# Side-chain swaps in a minibinder against a Leptospira HRDC domain protein

The site on the HRDC domain protein of Leptospira interrogans posed a mixed chemical problem. Aromatic and aliphatic side chains lay among positively charged lysines and polar loop backbone, so a binder had to cover nonpolar surface while compensating polar groups for the water it displaced.

Target sequence: MIQELKNFRDREARRRKWKKFMVLQNPVIVQIAKVMPETPEELSCVKGMGVAKVEKFGNDILRILEKWK

Starting minibinder, 82 residues: PIEEIQDEVDKLASLMRRYPRGDALRLVLHLLKNAEADVELTIEGYDEEGGRDRAWFRERRALKRILRAIRALIREARRRLQ

A model of the two together, with the target as the first chain:
Amino acid sequence: MIQELKNFRDREARRRKWKKFMVLQNPVIVQIAKVMPETPEELSCVKGMGVAKVEKFGNDILRILEKWK
Amino acid sequence: PIEEIQDEVDKLASLMRRYPRGDALRLVLHLLKNAEADVELTIEGYDEEGGRDRAWFRERRALKRILRAIRALIREARRRLQ
Repeated sequence: MIQELKNFRDREARRRKWKKFMVLQNPVIVQIAKVMPETPEELSCVKGMGVAKVEKFGNDILRILEKWK
Repeated sequence: PIEEIQDEVDKLASLMRRYPRGDALRLVLHLLKNAEADVELTIEGYDEEGGRDRAWFRERRALKRILRAIRALIREARRRLQ
């Protein structure tokens, strides 16, 4: 699960030509995996997940987590 | 990506003007704290990454300015909620 979130983060960073920590920082990925949010609202409660990141990446993050339920 | 963070902070500041107290302001404060943590972690990412060229300094400086603005908004929101 964490590795799949990192792979998504790295792929998005490459596609956007962004630094990896501009997409998702490693501590935030670990916290997402720990919390296992099911909705964008729950995801927005993860420290470090701002509104813009939830809007941009939230659906993909939740889809990844759904695979591991 | 820094411009989007600035836009988010500007929107939250606007929401604080629209919703100056109560549960709506508590929600805005929560969102400000998440933005603060995001920006703090992002600056840490810059500090851990090498290659400190002009863009690195410019971007880090912009993030530091944004962090100060977020913290000012957090202080004001907390003051209103006392």

All structures and binding outcomes described here were predicted computationally rather than measured. Each variant was made from the best design up to that point, called the reference, and compared with it. Swaps always refer to binder residues.

## 1. Pro1Val and Glu8Leu

Binder Pro1 rested against target Trp18 and Met22, while Glu8, in helix 1, contacted target Gly50 and Val51 and hydrogen-bonded to the latter's backbone. The calculation disfavored the pair, and no reliable binding pose emerged. Leucine's side chain cannot make that hydrogen bond, although either swap could have been responsible.

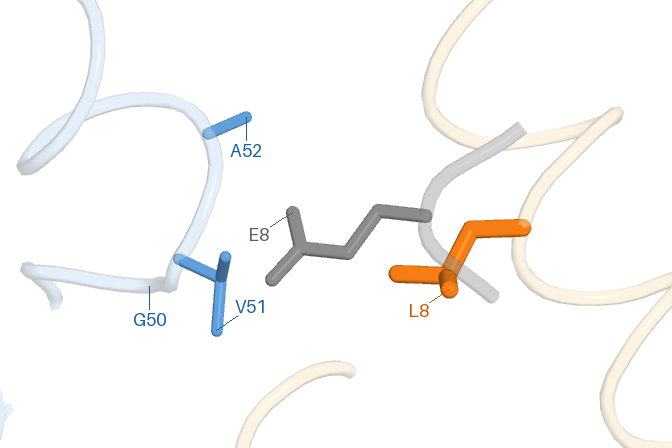
Glu8Leu near target Gly50, Val51 and Ala52, with the old side chain gray, the new one orange and target residues blue. Throughout, dashed lines are the polar contacts of just the one model drawn; a bond that most other predictions lack is treated as absent in the text.

## 2. Ile2Val

Ile2, in binder helix 1, had no consistent contact with the target. The valine variant was a poorer predicted binder and could not be placed with confidence. The contacts did not explain why.

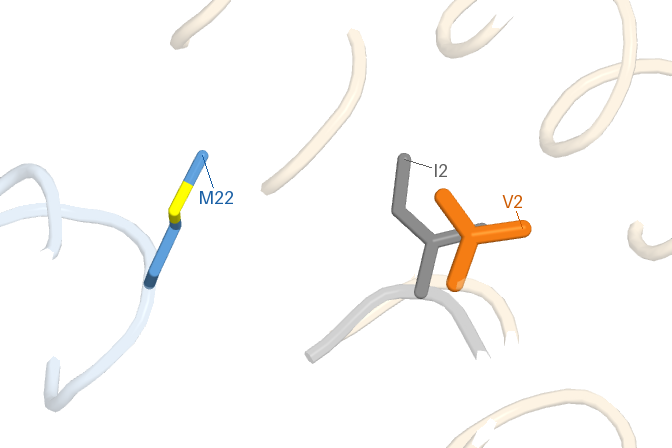
Ile2Val beside target Met22.

## 3. Thr42Ser

Thr42, in binder helix 2, lay against target Phe21 and Met22 and hydrogen-bonded to Gln25. Serine was disfavored by the calculation, leaving the pose uncertain. Because it retains the hydroxyl, the loss probably reflected the packing or restraint supplied by threonine's methyl group.

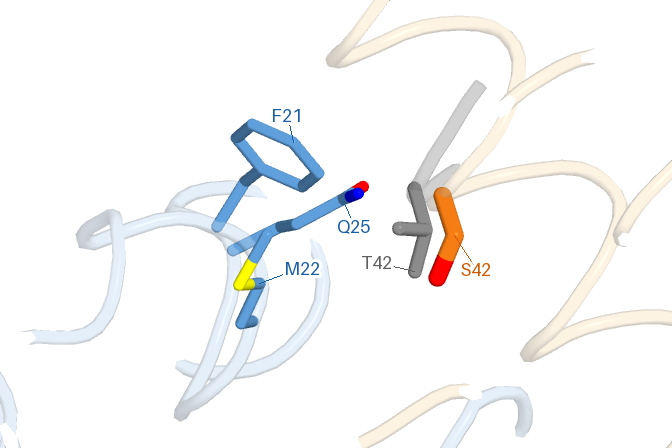
Thr42Ser with target Phe21, Met22 and Gln25.

## 4. Glu49Pro

The binder's loop residue Glu49 leaned on target Lys19 and formed a salt bridge with it. Proline gave a poorer predicted binder with no settled position. Removing the charge or stiffening the loop could have accounted for this.

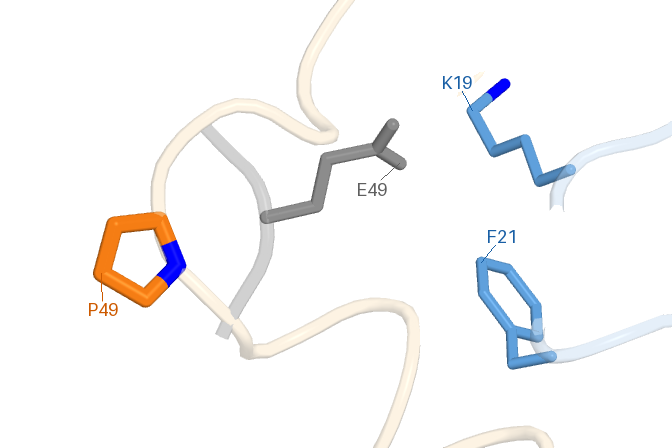
Glu49Pro near target Lys19 and Phe21.

## 5. Asn34Gln

Asn34, in binder helix 2, hydrogen-bonded to the backbone of target Ser44. The calculation strongly favored glutamine, and this variant became the reference.

Gln34 bonded to the backbone of target Gly48 as well as Ser44. Its extra methylene probably let the amide reach the target's loop. The gain came despite lost packing between binder Glu8 and target Val51, and between binder His30 and target Cys45.

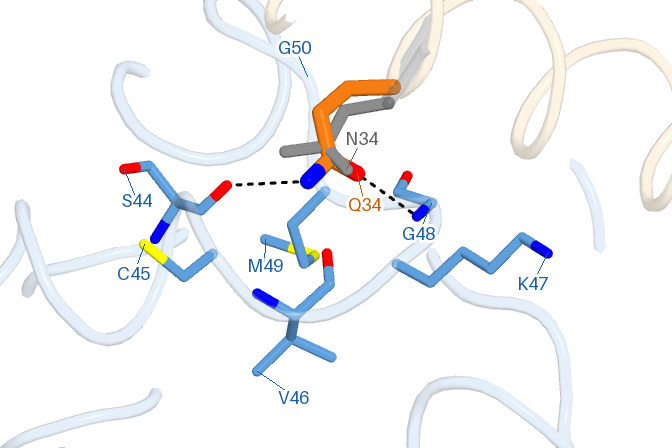
Asn34Gln alongside target residues Ser44 through Gly50.

## 6. Gly45Ala

Gly45, in binder helix 2, only grazed target Phe21. Alanine made a far poorer predicted binder, without a dependable pose. Although alanine usually suits helices better, its methyl group may have crowded the target's aromatic ring.

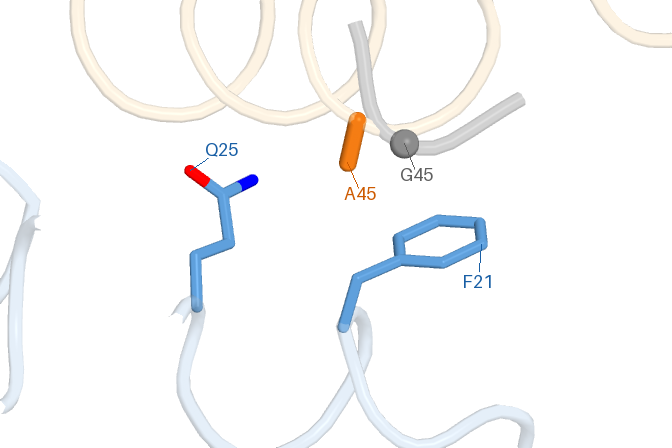
Gly45Ala with target Phe21 and Gln25.

## 7. Glu4Asp and Leu31His

Glu4, in binder helix 1, formed a salt bridge with target Lys56, and Leu31, in helix 2, touched target Val51. The variant was favored by the calculation, so both swaps joined Gln34 in the reference.

Both new residues kept these contacts. Elsewhere, binder Glu8 regained its packing with target Val51, while binder His30 returned to target Cys45 and bonded to the Ser44 backbone. Binder Leu41 lost a contact with target Pro27. A small shift in seating may have helped, but neither swap could be credited alone.

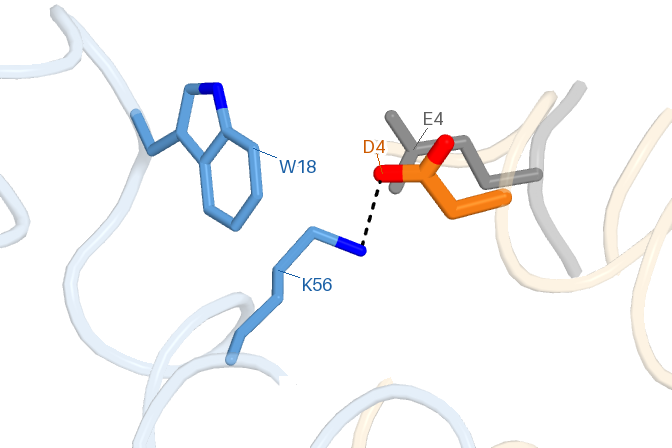
Glu4Asp near target Trp18 and Lys56.

## 8. Ile2Val and Lys33Glu

Binder Ile2 now brushed target Met22, whereas Lys33, in helix 2, had no regular partner on the target. This combination was a poorer predicted binder. Contacts at both positions were unchanged and offered no explanation, though the earlier Ile2Val result cast suspicion on valine.

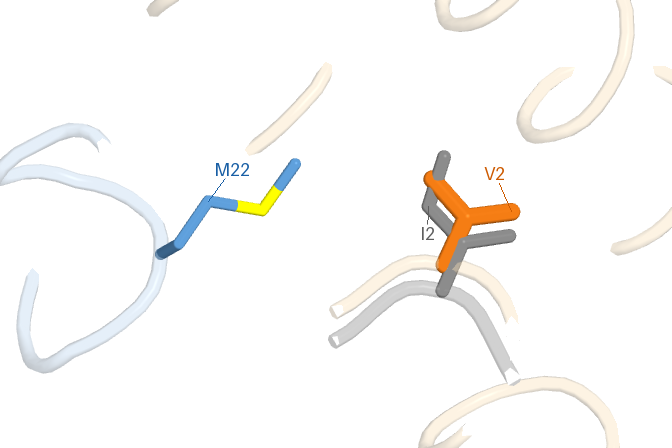
Ile2Val next to target Met22.

## 9. Gln34Met and Leu41Ala

In the reference's helix 2, Gln34 bonded to the backbone of target Gly48, and Leu41 sat against target Gln25. The calculation strongly disfavored the swaps and found no convincing pose. Methionine lacks the amide and alanine offers less packing surface, so either loss could have mattered.

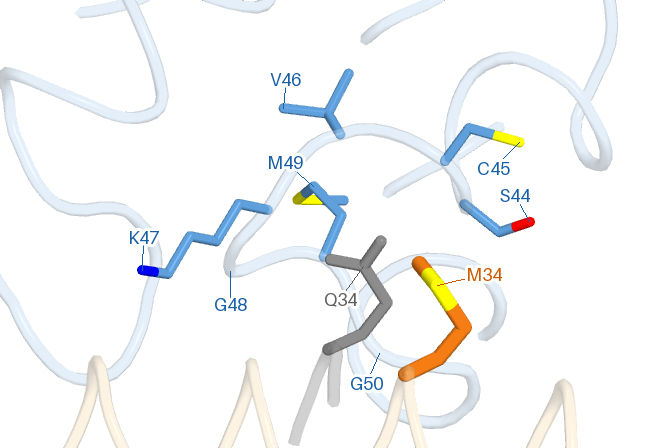
Gln34Met beside target residues Ser44 through Gly50.

## 10. Lys33Glu and Ile70Val

Neither binder Lys33 nor Ile70, in helix 3, consistently touched the target. Predicted binding was essentially unchanged, and the reference was kept. The new residues also stayed out of the interface. This apparent tolerance of Lys33Glu further implicated Ile2Val in variant 8.

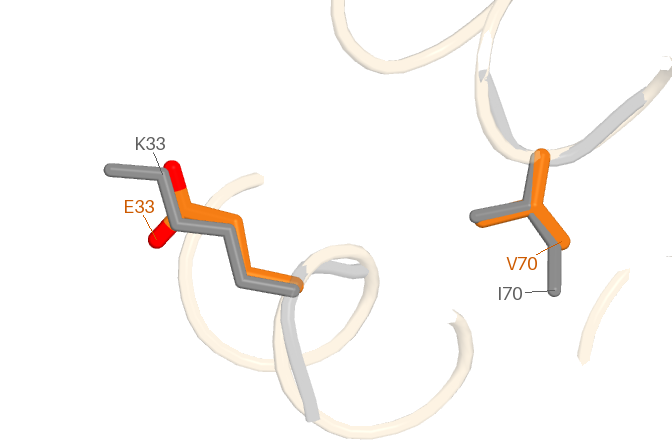
Lys33Glu and Ile70Val, with no target residue near enough to be drawn.

## 11. Gln34Leu and Leu41Arg

These swaps replaced the binder amide that bonded to target Gly48 and the leucine that met target Gln25. The result was a far poorer predicted binder whose placement was unresolved. Besides the missing amide, arginine may have brought unwelcome positive charge near target Lys47, but the effects were not separated.

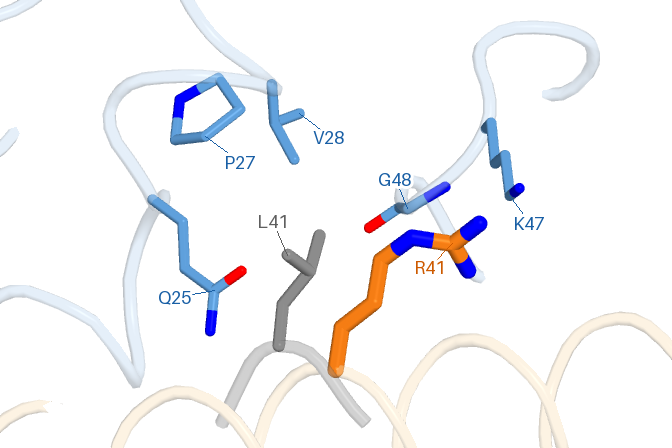
Leu41Arg among target Gln25, Pro27, Val28, Lys47 and Gly48.

## 12. Ile2Lys and Tyr46Trp

Binder Ile2 lightly touched target Met22, and Tyr46, in helix 2, covered target Lys19, Phe21 and Met22. The calculation showed no clear preference, so neither swap was carried forward.

Trp46 kept tyrosine's partners, suggesting that another large aromatic ring could serve, while Lys2 made no lasting contact. Binder Asp4 gained packing against target Lys56, and binder Thr42 lost it against target Met22.

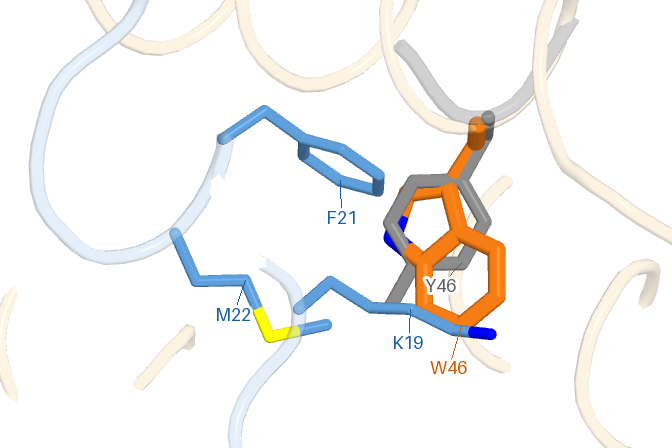
Tyr46Trp with target Lys19, Phe21 and Met22.

## 13. Ala37Lys and Leu41Glu

In binder helix 2, Ala37 adjoined target Lys47 and Leu41 contacted target Gln25. The pair was strongly disfavored by the calculation, and no trustworthy complex resulted. The new lysine may have crowded or repelled target Lys47, or glutamate may have been costly to bury.

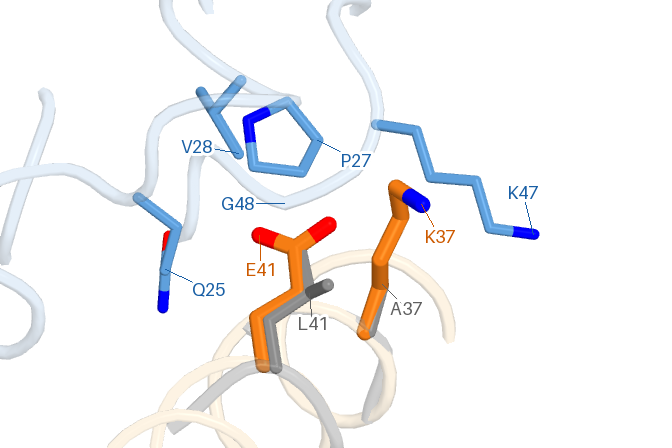
Leu41Glu and Ala37Lys, overlaid on the earlier design's pose, near target Gln25, Pro27, Val28, Lys47 and Gly48.

## 14. Gln34Leu

Here the only residue swapped was binder Gln34, the hydrogen-bond partner of target Gly48. Leucine produced a far poorer predicted binder with no well-defined pose. This swap was therefore damaging even without Leu41Arg, most likely because a hydrocarbon side chain cannot satisfy the loop's polar backbone.

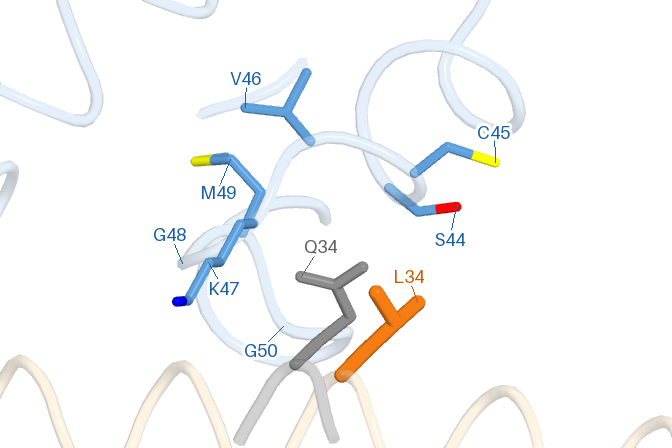
Gln34Leu alongside target residues Ser44 through Gly50.

## 15. Gln34Val and Thr42Val

Binder Gln34 bonded to target Gly48, while binder Thr42 bonded to target Gln25 and touched Phe21 and Met22. The calculation strongly disfavored the valines and gave no secure placement. Valine resembles threonine in shape but offers no side-chain hydrogen bond at either position. Losing Gln34 alone might have sufficed, leaving the hydroxyl's importance unsettled.

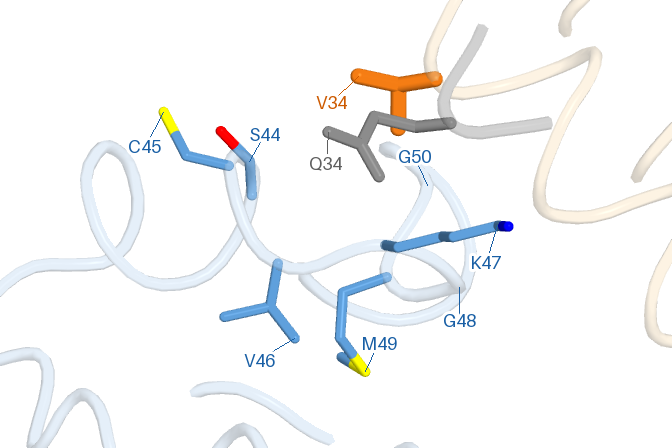
Gln34Val near target residues Ser44 through Gly50.

## 16. Glu59Leu

Glu59, in binder helix 3, made only glancing contact with target Lys19. The variant was a far poorer predicted binder, and its pose was indeterminate. So slight a contact did not explain the large loss, though longer-range attraction to the lysine may have contributed.

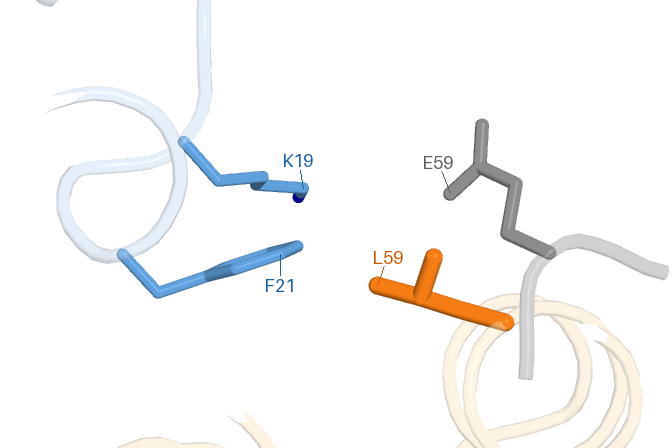
Glu59Leu with target Lys19 and Phe21.

## 17. Pro1Trp and Tyr46Ile

Binder Pro1 met target Trp18 and Met22, and binder Tyr46 lay across target Lys19, Phe21 and Met22. These swaps were strongly disfavored by the calculation, which produced no reliable arrangement. Tryptophan may have been too bulky, or branched isoleucine a poor substitute for a flat ring.

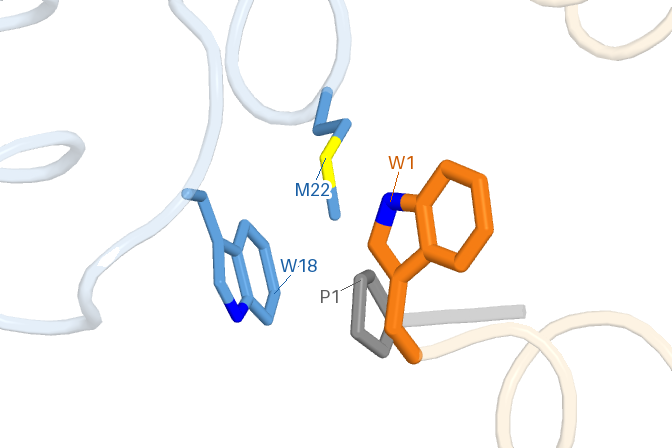
Pro1Trp beside target Trp18 and Met22.

## The best design and what the target wanted

Variant 7, carrying Glu4Asp, Leu31His and Asn34Gln, was the best overall. It was a far better predicted binder than the start, with a confidently modelled interface.

Final sequence: PIEDIQDEVDKLASLMRRYPRGDALRLVLHHLKQAEADVELTIEGYDEEGGRDRAWFRERRALKRILRAIRALIREARRRLQ

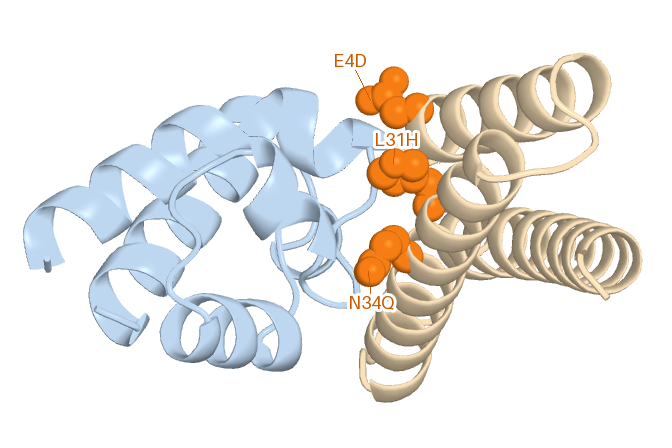
The whole final complex, with the target pale blue, the binder pale orange and the side chains changed from the start as orange spheres.

The predictions favored an interface carried mainly by binder helix 2. The clearest preference was for glutamine at position 34, apparently because its amide reached the target's Gly48 backbone. Binder Asp38, never swapped, hydrogen-bonded to target Gln25 and formed a salt bridge with Lys53. Near target Phe21, the calculation preferred threonine to serine at binder position 42 and glycine to alanine at 45. Paired swaps more tentatively supported a small residue at 37, leucine at 41 and a large aromatic ring at 46.

Around this helix, the favored design set acidic Asp4 and Glu49 against target Lys56 and Lys19, respectively, and Pro1 against target Trp18 and Met22. Binder Glu8 bonded to the backbone of target Val51 and Ala52, while binder His30 and His31 met target Cys45 and Val51.

The predictions argued against nonpolar side chains at binder position 34, added bulk at 45, proline at 49, leucine at 59 and valine at 2. Overall, they favored polar groups able to reach the target's backbone, acids near its lysines and a close fit around its nonpolar patch, where even lightly contacting positions could not be assumed free to change.